# Substitutions in an antibody Fv modelled against an archaeal HEPN domain protein

The starting design was an antibody Fv set against a largely helical surface of its target, a HEPN domain-containing protein from Archaea.

Target sequence: MEFLKNKALRFYSKALESFDKGEYDFTMFFVEQTVQLAIKYLIARRFGEIPKTHNLRILFEIAEQEEFYRNNLDVLREIELAYTASRYFDVEYSKEIAEKSLSVAKKVIDLL

Starting design: VH: QITLKESGPTLVKPTQTLTLTCTFSGFSVDNLDLVASWIRQPPGKALEWLASIQYGVVKHNNPSLKSRLTVTKDTSKNQVVLTMTNMDPVDTATYYCARLEYRIGSSRYFDVWGQGTLVTVSS VL: DIQMTQSPSSLSTSVGDRVTITCRASQGIRKNLAWYQQKPGKAPKLLIYAASSLQSGVASRFSGSGSGTDFTFTISSLQPEDVATYFCQQKYDYPWTFGQGTKLEIK

Folding the sequences together gives this model.
């Protein structure tokens, strides 16, 4: 299970590097991967299984982190949408949303 | 308050392997926020970044030194460790460890440095 | 590798004078630049980060500006304790690189 945590931390490092370069679309993509893998690690560590869904609301619910999800809803919805948008569309993200998304990713990492 | 202190041999012979330790006080190296680097400065010359360990697991080495560098952490001693193989007289320098303070929204640079340790490489 | 070129390499001036040091990157680095002060036998001390942001606890006479490739470090009124070597550093891309330094002395 440590593989999931280590990979989440590697994606977090890439998100920070992309942010420093002003590449906010890559920042958002790497943040989504960070959050995705980090929450799956928490679920696997506590419950012994890795969920197959990518839906962040459901993953946070399984991890018993519903309050965290609600408190960060607007940003987590942008993060979740970036999974598809940054891969298939020419979407521009602001520095502000990338910053907020990194902050949320850091909070998820702090749960580890 | 966070402090860093380098320790290790001050004299090494050519071809030997150098091992330096950076001891942290006021911060746990087991912390996922760990971002630490090794930087050297030959006498009278520019600083050169060597290697980093970030977030406890992510490692980067200066490509000019290729596989000569290994950075690890030792949680039991609260240390970050540099290993540098095949030492040469040109590697004579003061070796520093430094911590990067990172604040989301503003990249920060090395804000806490050790005092440095001079390593001389000679026969 | 991103090369950082500082000028001048040395500077001698009087207490109270305005000091200007420049740093040029071999490619655009946005604002990913820091300025350090190093006194003889001591570790470097961070003064300016993100090109223009003053580090906590650093005197307000120190300032930085620039973006892209051209950066400037300024001491508005030189003090005796400012005798040191000053250097820039980029953290835009690996390997992270430093300028050669500017040695500042008082006449």
């Amino acid at each position: 299970m440590e593989f999931l945590k280590n990979k989440a931390l590697r994606f977090y490092s890439k998100a920070l590097e992309s942010f420093d370069k002003g590449e906010y679309d890559f920042t958002m993509f790497f943040v989504e991967q960070t959050v995705q893998l980090a929450i799956k690690y928490l679920i696997a560590r506590r419950f012994g299984e890795i969920p197959k869904t990518h839906n962040l609301r459901i993953l946070f619910e399984i991890a018993e982190q519903e309050e965290f999800y609600r408190n960060n809803l607007d940003v987590l919805r942008e993060i979740e949408l970036a999974y598809t948008a940054s891969r298939y569309f020419d979407v521009e993200y602001s520095k502000e949303i990338a910053e907020k998304s990194l902050s949320v990713a850091k909070k998820v990492i702090d749960l580890l | 308050q966070i402090t860093l202190k380098e320790s290790g041999p001050t004299l090494v012979k050519p071809t030997q392997t150098l091992t330096l330790t950076c001891t942290f006080s006021g911060f746990s190296v087991d912390n996922l926020d760990l971002v630490a680097s090794w930087i050297r400065q030959p006498p009278g010359k520019a600083l050169e970044w060597l290697a980093s360990i970030q977030y406890g697991v992510v490692k980067h080495n200066n490509p000019s030194l290729k596989s000569r560098l290994t950075v690890t952490k030792d949680t039991s001693k609260n240390q970050v460790v540099l290993t540098m193989t095949n030492m040469d007289p040109v590697d004579t320098a003061t070796y520093y460890c430094a911590r990067l303070e990172y604040r989301i929204g503003s990249s920060r640079y090395f804000d806490v440095w050790g005092q440095g340790t001079l390593v001389t490489v000679s026969s | 590798d991103i090369q950082m070129t500082q000028s001048p390499s040395s500077l001698s001036t009087s207490v109270g004078d305005r000091v200007t040091i420049t740093c040029r990157a071999s490619q655009g680095i946005r604002k990913n630049l820091a300025w350090y002060q190093q006194k003889p036998g001591k570790a470097p001390k961070l003064l300016i980060y993100a090109a223009s942001s003053l580090q906590s606890g650093v005197a307000s006479r120190f300032s930085g500006s620039g973006s892209g490739t051209d950066f400037t470090f300024t001491i508005s009124s030189l003090q005796p304790e400012d005798v040191a070597t000053y250097f820039c550093q980029q953290k835009y891309d690996y390997p992270w690189t430093f300028g050669q330094g500017t040695k500042l002395e008082i006449k």

All structures and binding outcomes here were estimated by computation, and none was measured. Numbering is sequential along each chain; H: and L: mark the antibody's heavy and light chains, and target residues have no prefix.

In CDR-H1, H:Asp33 formed a salt bridge with Lys106, while CDR-H2 lay across Leu9, Arg10, Tyr12 and Ser13. CDR-H3 placed H:Tyr102 against Leu16 and H:Ile104 against the helix bearing Glu99 to Lys106. The light chain gathered around Asp20, Lys21 and the loop residue Gly22. Each mutant was made from, and compared with, the best design so far, called the baseline.

Mutant 1. Tyrosine in place of L:Lys91 made the Fv less likely to bind, by the model. This CDR-L3 lysine had formed a salt bridge with Asp20, which a neutral ring cannot do. Losing it may have mattered, but the mutant could not be placed reliably on the target.

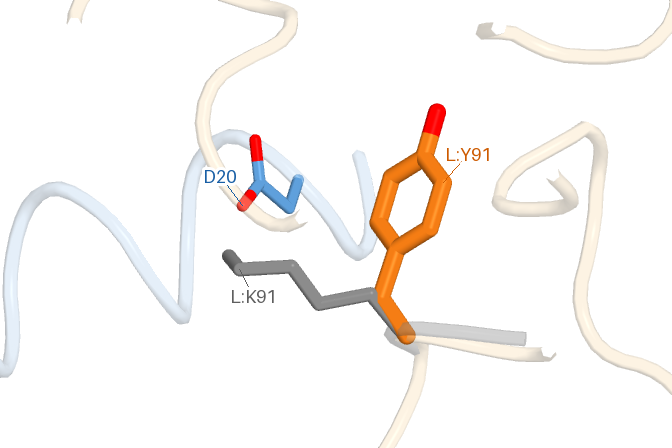
Tyrosine (orange) is shown in place of L:Lys91 (gray), with the target's Asp20 in blue. Dashes in these pictures mark polar contacts in a single prediction; the text follows the consensus of the predictions, so the two can differ.

Mutant 2. With aspartate in place of H:Ser107 and lysine in place of L:Arg30, predicted binding became less likely. The serine had hydrogen-bonded to Asp20, and the arginine had rested against Lys21 and Gly22. A new carboxylate might repel Asp20, though the mutant's position was uncertain and neither substitution was tested alone.

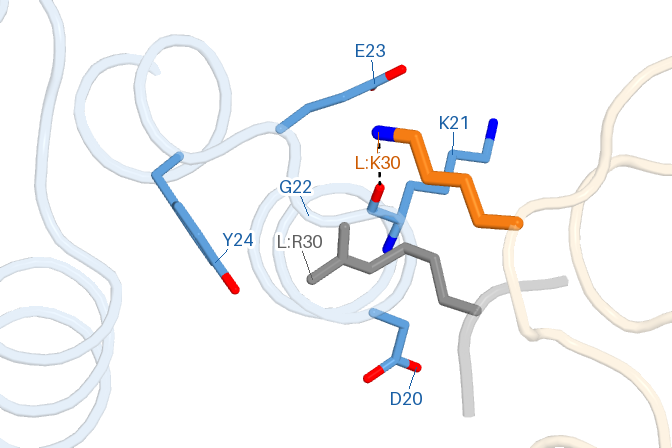
Lysine replaces L:Arg30 beside the target stretch from Asp20 to Tyr24.

Mutant 3. Serine in place of H:Gln54, together with tryptophan in place of L:Tyr94, lowered the modelled likelihood of binding. The original residues had only grazed Ser13 and Glu17, respectively. No dependable complex emerged, and such faint contacts did not explain the decline.

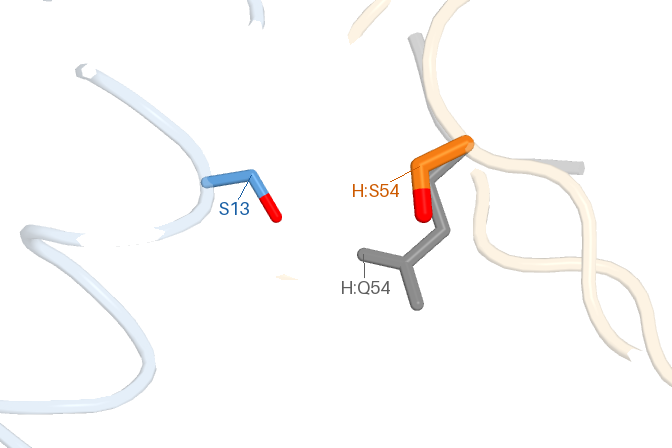
Serine replaces H:Gln54 near Ser13.

Mutant 4. The model rated an Fv with serine in place of H:Val58 less likely to bind. The CDR-H2 valine had packed against Arg10 and Ser13. A smaller, polar side chain plausibly covered that helical surface less well, although the new contacts could not be established.

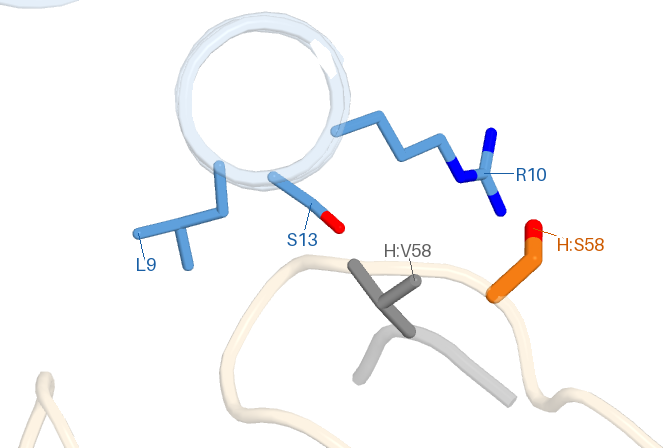
Serine in place of H:Val58 is overlaid on the earlier design's pose, with Leu9, Arg10 and Ser13.

Mutant 5. Arginine in place of L:Asn32 reduced the computed chance of binding. This CDR-L1 asparagine had sat against Asp20 and hydrogen-bonded to its backbone. A backbone partner allows little adjustment, so arginine may have been too long; no trustworthy structure was available to confirm this.

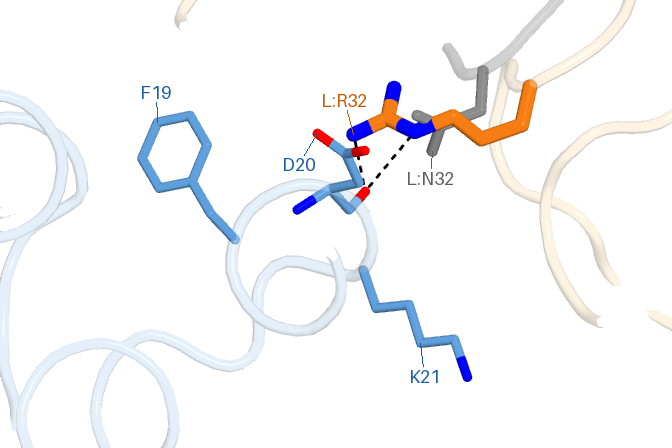
Arginine replaces L:Asn32 near Phe19, Asp20 and Lys21.

Mutant 6. Aspartate in place of L:Asn32 also left binding less likely, by the model, and the arrangement of the complex uncertain. Aspartate matches asparagine in size but lacks its hydrogen-bond donor and would bring negative charge to Asp20. The amide itself therefore seemed to matter.

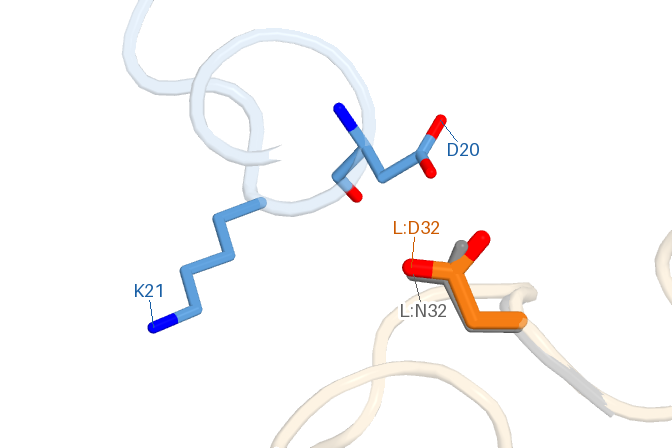
Aspartate in place of L:Asn32 is overlaid on the earlier design's pose, with Asp20 and Lys21.

Mutant 7. Glutamate in place of H:Gly105 and isoleucine in place of L:Tyr94 gave a mutant predicted to be less likely to bind. The glycine had brushed Phe19 and Glu99, and the tyrosine Glu17. Crowding or repulsion near Glu99 was conceivable, but with two substitutions and no reliable placement, the cause stayed open.

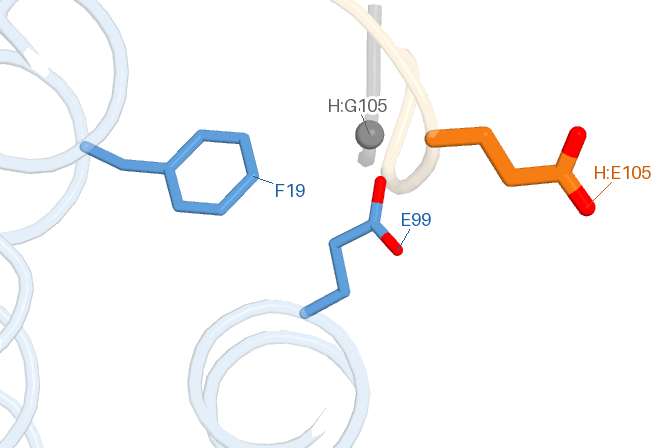
Glutamate replaces H:Gly105 near Phe19 and Glu99.

Mutant 8. Tyrosine in place of L:Arg30 was combined with lysine in place of L:Asn32, and the model judged binding less likely. Both altered CDR-L1 where it had met Asp20, Lys21 and Gly22. The asparagine's backbone bond may have been lost, but the new interface was unresolved. The starting design remained the baseline.

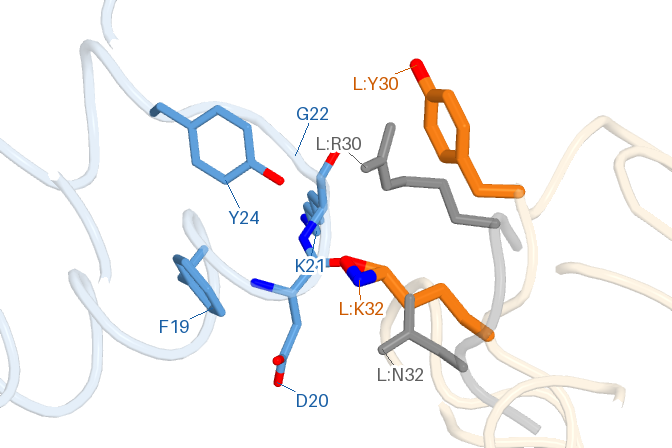
Tyrosine replaces L:Arg30 and lysine replaces L:Asn32 around Asp20, Lys21 and Gly22.

Mutant 9. Threonine in place of H:Arg103 and asparagine in place of L:Arg30 made the Fv far more likely to bind, by the model. H:Arg103 had made no consistent contact, whereas threonine hydrogen-bonded to Tyr12 and packed against Lys106. L:Asn30 exchanged the arginine's packing for a hydrogen bond to the Lys21 backbone. Nearby, H:Tyr102 gained contact with Ser13 and a bond to the Glu17 backbone, and the H:Ile104 backbone bonded to Tyr12. The L:Lys91 salt bridge and the packing of L:Asp93 on Lys21 disappeared. Short, neutral side chains perhaps suited the target's lysines better than arginines did, but neither substitution could be credited separately. Both entered the baseline.

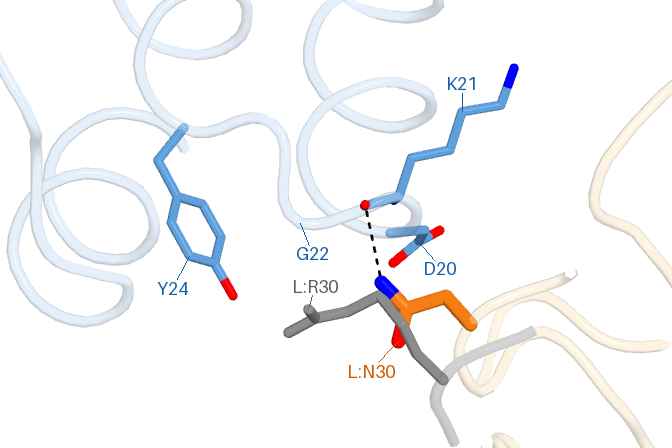
Asparagine replaces L:Arg30 near Asp20, Lys21, Gly22 and Tyr24.

Mutant 10. With threonine in place of H:Tyr102 and tryptophan in place of H:Arg108, the predicted likelihood of binding fell. Threonine kept contact with Leu16 but lost Ser13 and the Glu17 backbone bond. In the baseline, the arginine had touched Leu16 and formed a salt bridge with Asp20; tryptophan lay against both and Phe19, without the charge pairing. Both CDR-H3 hydrogen bonds to Tyr12 also went. Added packing apparently did not repay these polar losses.

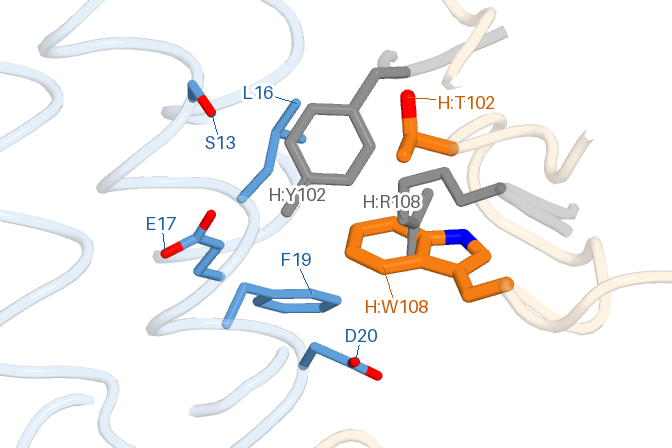
Threonine replaces H:Tyr102 and tryptophan replaces H:Arg108 beside Ser13, Leu16, Glu17, Phe19 and Asp20.

Mutant 11. Lysine in place of L:Asn32, this time alone, made modelled binding far less likely. Lysine still touched Asp20 but lost the backbone hydrogen bond and formed no salt bridge. Heavy-chain bonds from H:Gln54 to Ser13 and H:Thr103 to Tyr12 vanished too. An opposite charge seemed a poor substitute for a well-placed amide.

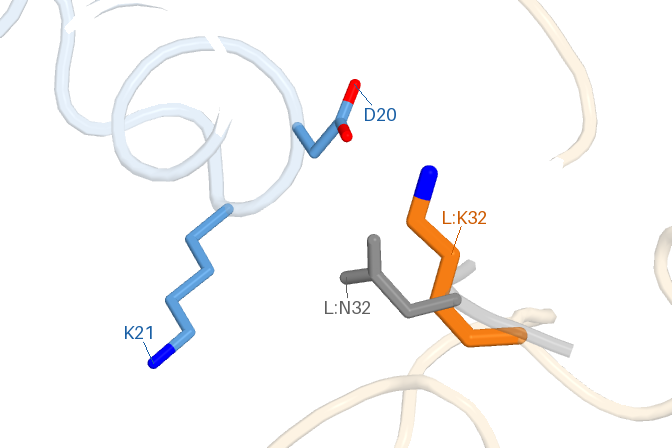
Lysine replaces L:Asn32 beside Asp20 and Lys21.

Mutant 12. An Fv with tyrosine in place of H:Asp33 was far more likely to bind, by the model. Aspartate had offered only its salt bridge with Lys106. Tyrosine packed against Tyr12, Lys106 and Ile109, and hydrogen-bonded to Asp110 and the Lys106 backbone. A broad ring tipped with a hydroxyl probably suited this mixed nonpolar and polar patch. Although H:Thr103 lost its bond to Tyr12, the mutant became the baseline.

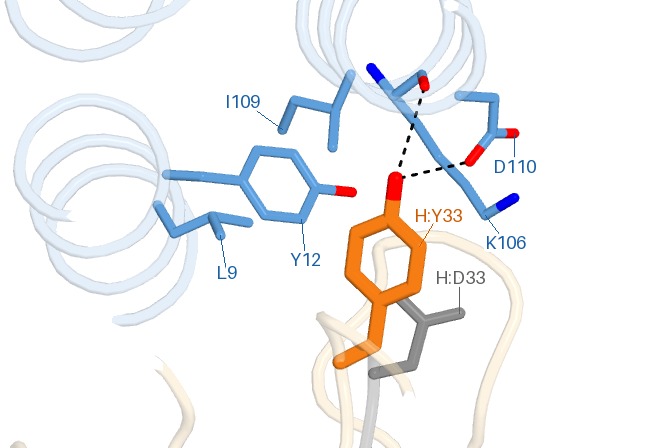
Tyrosine replaces H:Asp33 among Leu9, Tyr12, Lys106, Ile109 and Asp110.

Mutant 13. Phenylalanine in place of H:Tyr55 and isoleucine in place of H:Thr103 sharply reduced the computed likelihood of binding. The tyrosine had hydrogen-bonded to Lys5 and rested on Lys5 and Leu9; phenylalanine lay on Leu9, Tyr12 and Ser13. Isoleucine gave up threonine's contact with Lys106 and found no stable partner, while H:Ile104 lost its backbone bond to Tyr12. Each substitution removed a hydroxyl that may have helped position its loop, though their effects were not separated.

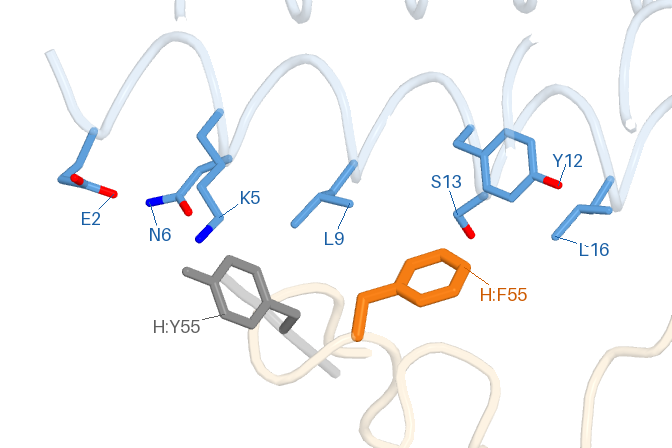
Phenylalanine replaces H:Tyr55 near Lys5, Leu9, Tyr12 and Ser13.

Mutant 14. Threonine in place of H:Gln54 was predicted to make binding less likely. In this baseline, glutamine hydrogen-bonded to Ser13, whereas threonine made no lasting contact. Threonine can form such bonds, so its shorter reach was the probable difficulty.

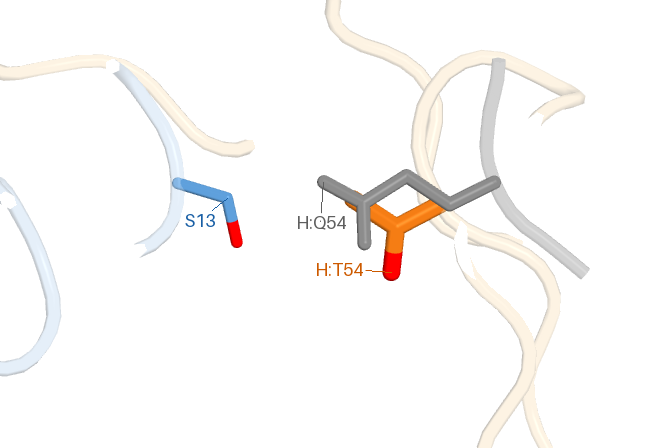
Threonine replaces H:Gln54 near Ser13.

Mutant 15. With glutamate in place of H:Tyr33, the model found binding far less likely. The ring's packing and hydrogen bonds gave way to a salt bridge with Lys106, with the new carboxylate close to Asp110. H:Thr103 regained its bond to Tyr12 but left Lys106. Both acids had now fared far worse than tyrosine here, suggesting that charge pairing could not replace the ring; repulsion from Asp110 may have added to the cost.

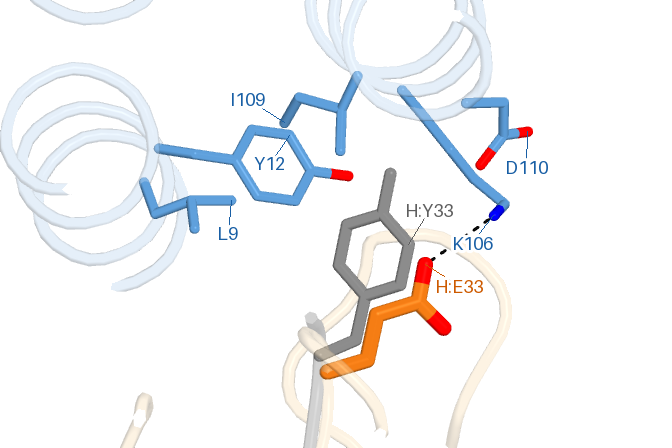
Glutamate replaces H:Tyr33 among Tyr12, Lys106, Ile109 and Asp110.

Mutant 16. Glutamate in place of H:Arg108 and arginine in place of L:Asn30 left the Fv far less likely to bind, by the model. The outgoing residues had supplied a salt bridge to Asp20 and a hydrogen bond to the Lys21 backbone, respectively. Charge reversal beside Asp20 was a plausible cause, but the complex was poorly defined and either substitution could have contributed.

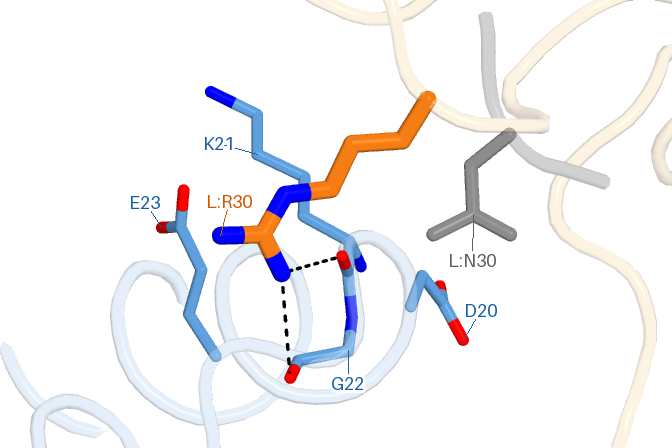
Arginine replaces L:Asn30 near Asp20, Lys21, Gly22 and Glu23.

The best design overall was mutant 12, which carried H:Tyr33, H:Thr103 and L:Asn30 and was predicted to be far more likely to bind than the starting Fv.

Final design: VH: QITLKESGPTLVKPTQTLTLTCTFSGFSVDNLYLVASWIRQPPGKALEWLASIQYGVVKHNNPSLKSRLTVTKDTSKNQVVLTMTNMDPVDTATYYCARLEYTIGSSRYFDVWGQGTLVTVSS VL: DIQMTQSPSSLSTSVGDRVTITCRASQGINKNLAWYQQKPGKAPKLLIYAASSLQSGVASRFSGSGSGTDFTFTISSLQPEDVATYFCQQKYDYPWTFGQGTKLEIK

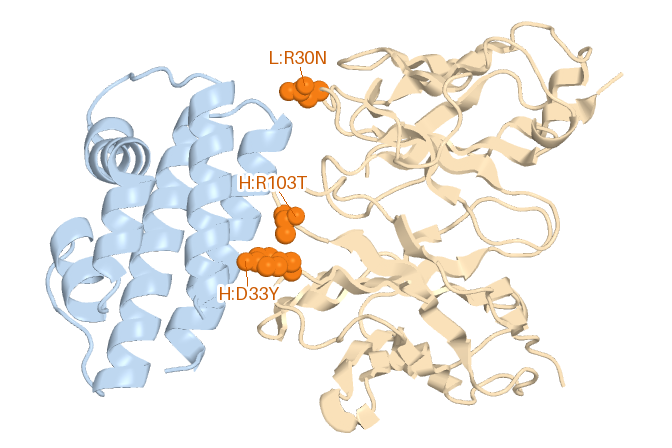
The final complex is shown with the target in pale blue, the Fv in pale orange and the side chains that differ from the start as orange spheres.

Against this target, the predictions favored tyrosine at H:33, spanning Tyr12, Lys106 and Ile109 while bonding to Asp110. They also favored short, neutral polar residues at H:103 and L:30, supported as a pair, an amide at L:32 for the Asp20 backbone, and glutamine's reach at H:54 for Ser13. H:Val58 supplied nonpolar packing against Arg10. Paired substitutions gave less direct support for H:Tyr55 at Lys5, H:Tyr102 along Ser13, Leu16 and Glu17, and the positive H:Arg108 at Asp20. H:Ile104, nestled against Leu16, Phe19 and Leu102, was never varied, nor were L:Tyr92 and L:Asp93 at Lys21.

The predictions disfavored acids at H:33, either charge at L:32, and combinations that placed a carboxylate near Asp20 or traded hydrogen-bonding groups for nonpolar bulk. Overall, they preferred side chains whose length and chemistry allowed both packing and well-placed hydrogen bonds to those that merely offered an opposite charge.